The target is an exonuclease domain-containing protein from Clostridia.

Target sequence: MNLQALKNKHRRKLADKHYREFVSLDLETTGFNPKYARIIEIGAIRIVDEKVVETFSALINPRTSIPKKITDITGITNEMIRDEPTIDVVFPQFITFLKDSPIVAHNSSFDMGFIKHAAEKFGVYINNPVIDTLQMSRIMFPNLDNHKLNTVSTYLQVTLENHHRSMSDSAAAAEIYIKCLKLLS

Starting minibinder: MKSYEEELREVLEELEEKAKVVKEGNLLKIAAPADIAERARELLREAIRAMGAGQWLRVTYDGEDRPTLTFGLKSPEAVERFYEEVFKRLRRR

Predicted structure:
Amino acid sequence: MNLQALKNKHRRKLADKHYREFVSLDLETTGFNPKYARIIEIGAIRIVDEKVVETFSALINPRTSIPKKITDITGITNEMIRDEPTIDVVFPQFITFLKDSPIVAHNSSFDMGFIKHAAEKFGVYINNPVIDTLQMSRIMFPNLDNHKLNTVSTYLQVTLENHHRSMSDSAAAAEIYIKCLKLLS
Amino acid sequence: MKSYEEELREVLEELEEKAKVVKEGNLLKIAAPADIAERARELLREAIRAMGAGQWLRVTYDGEDRPTLTFGLKSPEAVERFYEEVFKRLRRR
């Protein structure tokens, strides 16, 4: 199979996973490894026919200190989360929101690692389809300098009008997915 | 530039006039015109956080430009405290 035929096969496979309803999500955590790190914020948006129909957001008390490096990156302080609910209160509500909807996220293996790790502790099985907008970008726009969320958003002219911090990245990923689908059609 | 408390007061007045506010157990549900609901969303979320009441927030859009904000608080007592301290303070002052 030549290189162009392989690219066409990948693009066709992407187009076959067209979801008119999906949940775009983004997590903030205390680190990269779900075995040792904890979720501290969930932001999720349900899209139906390219419109936001529902959102879910929560700050989560990880029951451990947030490293200063993480506060510098996320803006989430130990004071902000001290009196917030723990994951055992929030996660069931998040799962109820998520249902069996396809999941969209940028670099989705990161978010899904934390979600599946938490789900194991609650006896919940996560079998939702997963779309990774970082992977879509690598396939569709191979000549970009990098495929970070901001770079792809700028390239696709994604409008980040959401003033709500927890929704900004999930809204961007949703719009990236929608624009990618339109380019494939 | 308006302060947080001035903006919150204005939003609460609009919610009292134009919104349907329902307390259901640990849930506080507010259905309001979209422009008011969007302003209220962040102001009320910060107010709940300041009271240490715990929160998650679900927003539902009904296609009639009248979204519903559903705040999940720690308990029905937390909902009552928040409602008394925030929604009724205009009558006390």

All structures here are computed rather than measured, so read every effect on binding as a prediction.

Problem: Binder Gly52 sits in a loop. What does G52L do to the starting design?

Solution: G52L is predicted to diminish binding, so the starting design stays. Glycine only grazes target Asp83, whereas leucine rests against it, and binder Gln55 loses its hydrogen bond to the backbone of target Glu84. A greasy side chain is probably a poor neighbor for a carboxylate, and the loop may need glycine's flexibility.

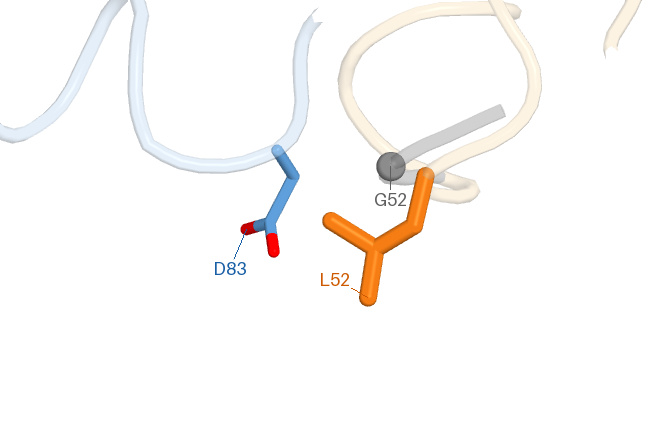
G52L beside target Asp83, with the old side chain gray, the new one orange and target residues blue. Here and below, any dashes link polar atoms that lie close in one sampled model; the text follows the consensus of the predictions, so the two can differ.

Problem: How does a polar side chain fare at the same position, with G52Q?

Solution: This variant is also inferior by the score and is dropped. Glutamine lies against target Asp83 much as leucine does. Since polar and nonpolar replacements both lose, the likelier explanation is that this loop prefers glycine's small size or backbone freedom.

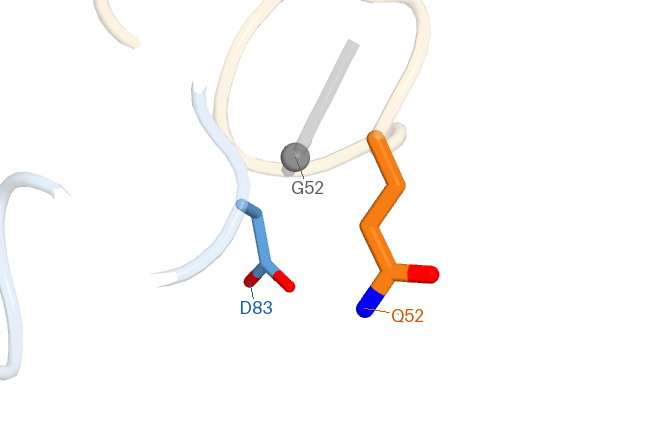
G52Q beside target Asp83.

Problem: Arg45 lies in the binder's second helix. What follows from R45M?

Solution: The mutation is predicted to be deleterious and is not kept. Arginine hydrogen-bonds to target His164, while methionine finds no lasting partner. Binder Arg49 and Gln55 gain contact with target Glu84 and Pro85, respectively, but Gln55 loses its hydrogen bond to the Glu84 backbone. The new packing apparently does not make up for the lost polar contacts.

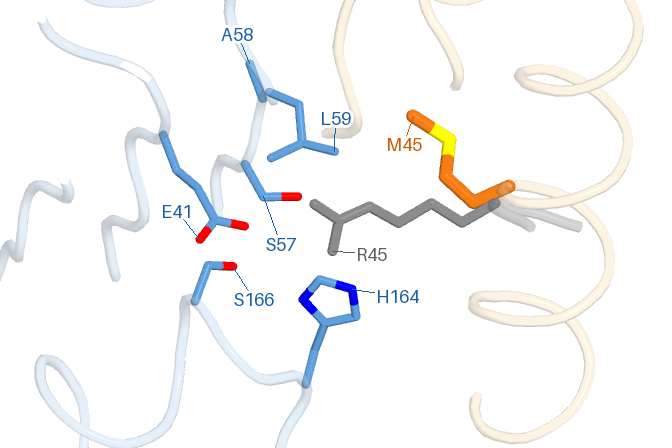
R45M with nearby target residues, including Ser57 and His164.

Problem: In the same helix, what is the effect of shortening an acidic side chain with E42D?

Solution: E42D is predicted to boost binding, and this variant becomes the best design so far. Binder Glu42 lies against target His164 and hydrogen-bonds to it, whereas aspartate keeps the charge but scarcely reaches the histidine. The contacts do not explain the gain, though they suggest that this hydrogen bond is dispensable.

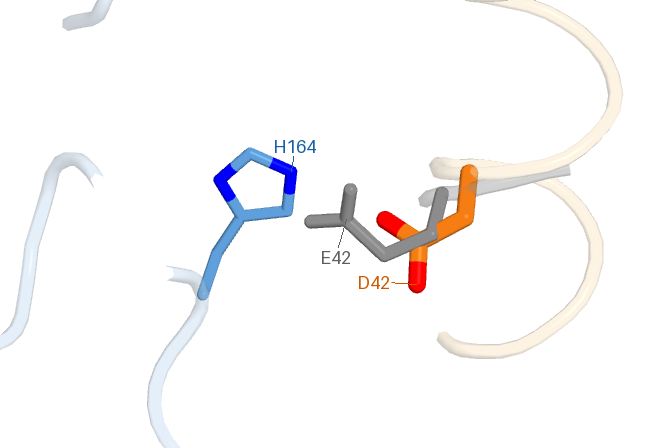
E42D near target His164.

Problem: What happens when E38Y puts an aromatic ring earlier in that helix?

Solution: The variant is far inferior by the score and is discarded. Neither glutamate nor tyrosine at binder position 38 keeps contact with the target, so the interface offers no explanation. The cost may arise within the binder, where glutamate could help stabilize the helix.

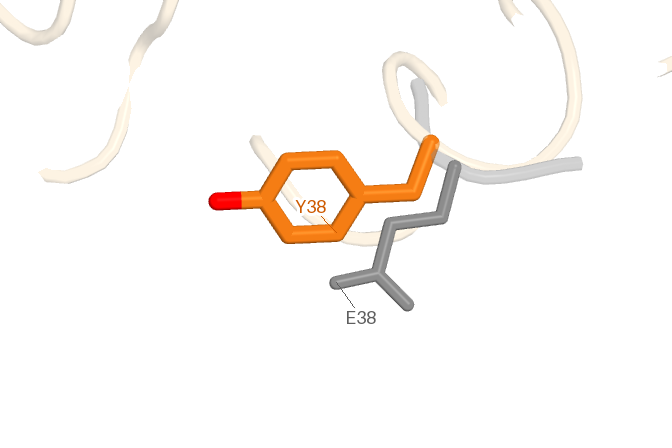
E38Y, with no target residue close enough to be drawn.

Problem: Tyr61 belongs to the binder's third strand. How does Y61D compare with the best design so far?

Solution: Y61D is predicted to diminish binding sharply, so tyrosine stays. Tyr61 covers target Val52 and Val53 and forms a backbone hydrogen bond with Val53. Aspartate retains that bond and the Val53 contact but loses Val52. The ring probably supplies nonpolar coverage that a short, charged side chain cannot.

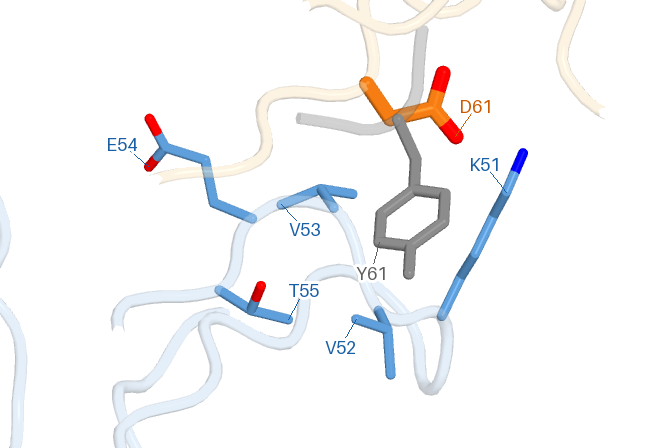
Y61D beside the target strand from Lys51 to Thr55.

Problem: What do G54M, in a binder loop, and R58K, in the third strand, do together?

Solution: The pair is predicted to be beneficial, and both mutations carry forward. Met54 only brushes target Glu84 and Pro85, as glycine does, and no longer grazes Asp83. Lys58 stays against target Phe97 but gives up arginine's packing and salt bridge with target Glu54. Meanwhile, binder Arg49 settles against target Glu84, and binder Gln55 against target Pro85 and Val89. This added packing may account for the gain, but neither mutation can be credited alone.

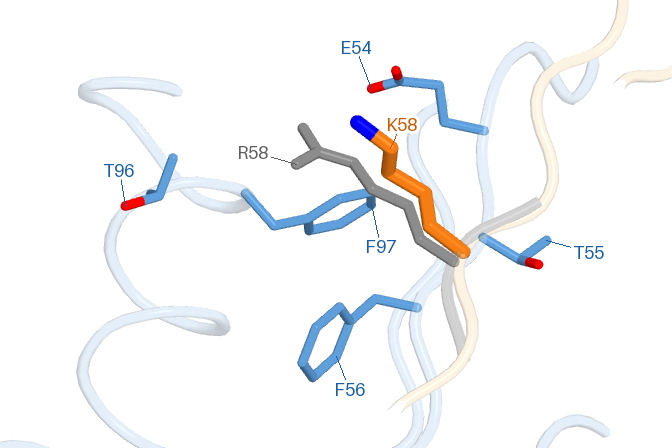
R58K with nearby target residues, including Glu54 and Phe97.

Problem: What comes of combining Y4L, in the binder's first helix, with P67A, in its fourth strand?

Solution: This variant is superior by the score and takes over as the best design so far. Neither position holds a contact with the target, before or after. Yet binder Thr60 gains a hydrogen bond to target Glu54, and binder Glu64 gains a salt bridge with target Lys51. A subtle adjustment of the binder's fold may bring them into reach, though the two mutations' shares are unknown.

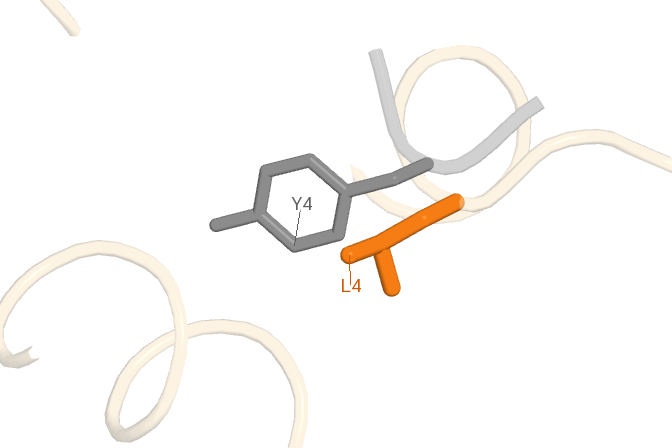
Y4L, with no target residue near enough to be shown.

Problem: How does the binder respond when R45N and K58L remove two positive charges?

Solution: The combination is predicted to be neutral, and the best design so far is unchanged. Binder Arg45, which by now hydrogen-bonds to target Ser57, gives way to an asparagine with no stable contact. Leu58 lies against both target Phe97 and Glu54, while binder Thr60 loses its hydrogen bond to Glu54. Leucine is a plausible partner for an aromatic ring, and its packing may offset the losses.

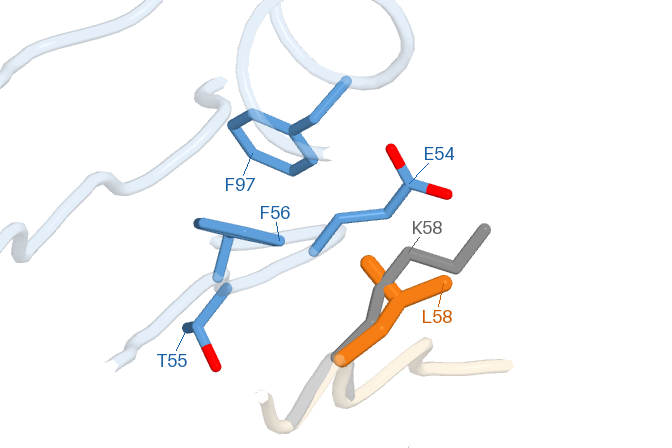
K58L beside target Glu54, Thr55, Phe56 and Phe97.

Problem: What is the result of pairing R49A, in the second helix, with K58P?

Solution: Predicted binding falls steeply, and both mutations are dropped. The variant cannot be placed reliably on the target, so its contacts are unknown. Alanine cannot reproduce the salt bridge from binder Arg49 to target Glu84. Proline, replacing the lysine on target Phe97, could distort the binder strand that pairs with the target. Either change might be responsible.

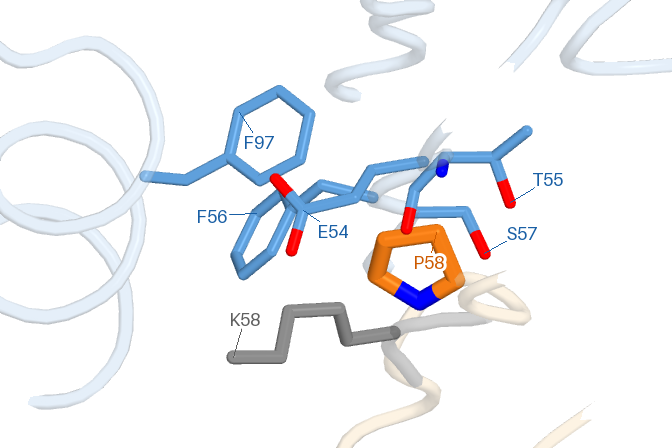
K58P, laid onto the earlier design's pose, near target Glu54 to Ser57 and Phe97.

Problem: L57V and Y61R both alter the third strand. How do they fare?

Solution: Together they are predicted to be strongly deleterious and are not kept. The modeled complex is too uncertain to show new contacts. In the best design so far, binder Leu57 and Tyr61 form backbone hydrogen bonds with target Ser57 and Val53, respectively. Valine usually suits strands, so suspicion falls on losing the ring over target Val52 and Val53, as with Y61D, but this variant cannot separate the two mutations.

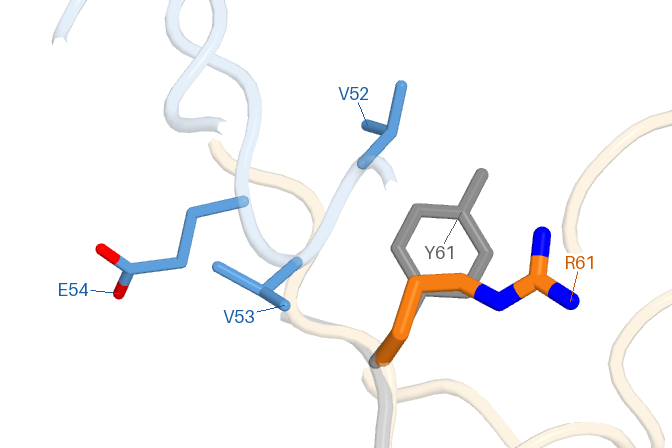
Y61R near target Val52, Val53 and Glu54.

Problem: What about a nonpolar residue at binder position 61, with Y61I accompanied by R49H?

Solution: By the score, the variant is far inferior, and it is set aside. His49 still contacts target Glu84, with a hydrogen bond replacing the salt bridge. Ile61 keeps the backbone bond and packing with target Val53 but misses Val52. Binder Thr60 and Glu64 also lose their links to target Glu54 and Lys51. Nonpolar character alone may not replace tyrosine's reach, although R49H could share the blame.

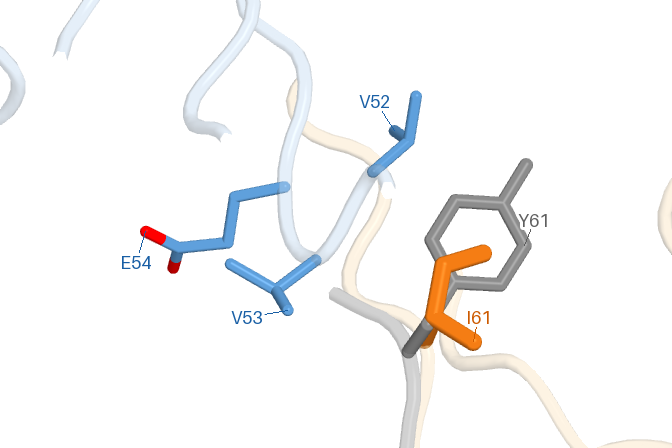
Y61I beside target Val52, Val53 and Glu54.

Problem: What happens with V59N in the third strand and E64K in the following loop?

Solution: These mutations are predicted to diminish binding greatly, and neither is retained. Asn59 preserves the backbone hydrogen bond to target Thr55, though asparagine favors strands less than valine does. The charge reversal at binder position 64 removes the salt bridge with target Lys51 and may repel that lysine. Binder Arg49 also loses its packing against target Glu84. Both mutations plausibly contribute.

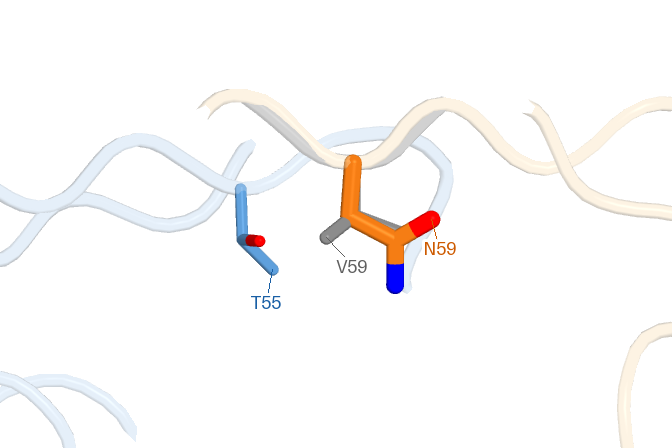
V59N beside target Thr55.

Problem: Returning to the binder's second helix, what does R41Y do?

Solution: A deleterious effect is predicted, so arginine stays. Arg41 hydrogen-bonds to the backbone of target His163, whereas tyrosine leans on His164. Binder Glu38 gains a hydrogen bond to His164, but binder Arg45 loses its bond to target Ser57. As with E42D, more contact with His164 does not mean a better design, and arginine's long, flexible donor seems the better fit.

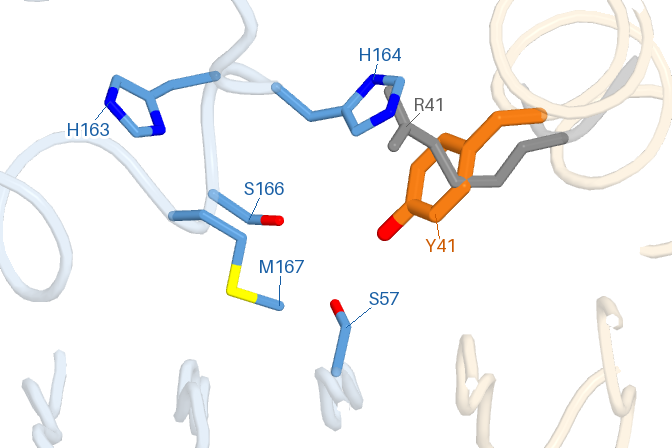
R41Y with nearby target residues, including Ser57, His163 and His164.

Problem: How do the neighboring mutations Q55P and W56V affect the start of the third strand?

Solution: The variant is much inferior by the score and is discarded. No dependable binding arrangement emerges. In the best design so far, binder Gln55 rests on target Pro85 and Val89, and binder Trp56 on target Phe56 and Gln93. Valine is probably too small to replace the tryptophan, and proline may strain the backbone, but their effects cannot be told apart.

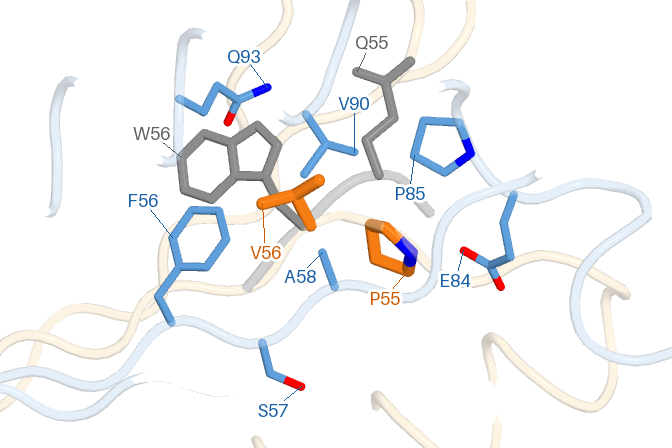
Q55P and W56V with nearby target residues, including Phe56, Pro85 and Gln93.

Problem: What follows from D42P in the second helix together with L57Y in the third strand?

Solution: The pair is predicted to be highly deleterious and is not adopted. Pro42 loses aspartate's faint contact with target His164, while Tyr57 keeps the backbone bond to target Ser57 and adds packing there. Binder Arg49 trades packing on target Glu84 for a hydrogen bond to the backbone of target Met80, and binder Lys58 gains a salt bridge with target Glu54. Binder Arg45 and Thr60 lose their hydrogen bonds to target Ser57 and Glu54. Proline may bend the helix, or tyrosine may crowd its neighbors.

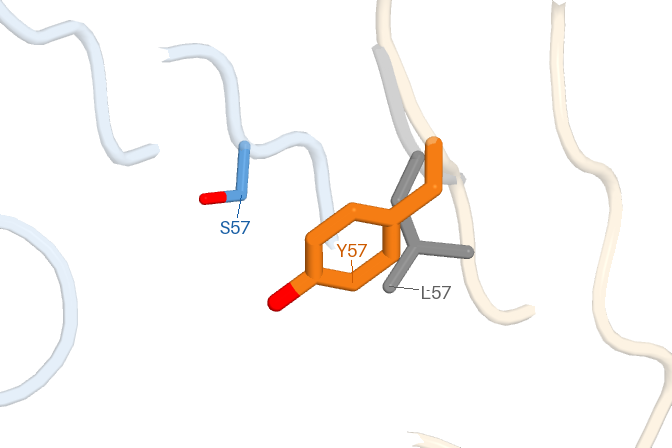
L57Y beside target Ser57.

The best design overall carries Y4L, E42D, G54M, R58K and P67A. It is far superior to the start by the score, and its interface is modeled with confidence.

Final sequence: MKSLEEELREVLEELEEKAKVVKEGNLLKIAAPADIAERARDLLREAIRAMGAMQWLKVTYDGEDRATLTFGLKSPEAVERFYEEVFKRLRRR

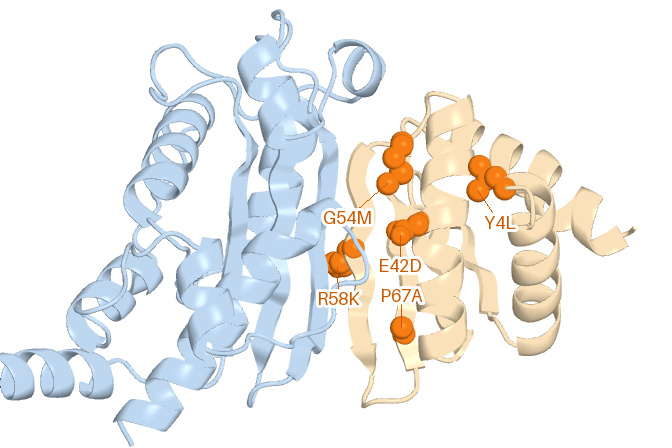
The final complex, with the target pale blue, the binder pale orange and side chains that differ from the start as orange spheres.

The predictions favor a binder that pairs a strand with the target's, using backbone hydrogen bonds from binder Leu57, Val59 and Tyr61 to target Ser57, Thr55 and Val53. They appear to favor large aromatics along that strand: Tyr61 over target Val52 and Val53, and Trp56 against target Phe56 and Gln93. Binder position 58 needs a side chain that can lie on target Phe97, such as lysine or perhaps leucine, while binder Gln55 covers target Pro85 and Val89.

Around this core, the favored design matches charges, with binder Arg49 facing target Glu84 and binder Glu64 facing target Lys51. Binder Arg41, Arg45 and Thr60 add hydrogen bonds to the target's His163 backbone, Ser57 and Glu54, respectively, and a short aspartate suits binder position 42.

The predictions argue against replacing binder Gly52 with larger residues, putting tyrosine at binder position 38 or 41, and giving up Tyr61. Prolines in the binding strand or helix and a charge reversal at binder position 64 also look unfavorable, although each is tested only alongside another mutation.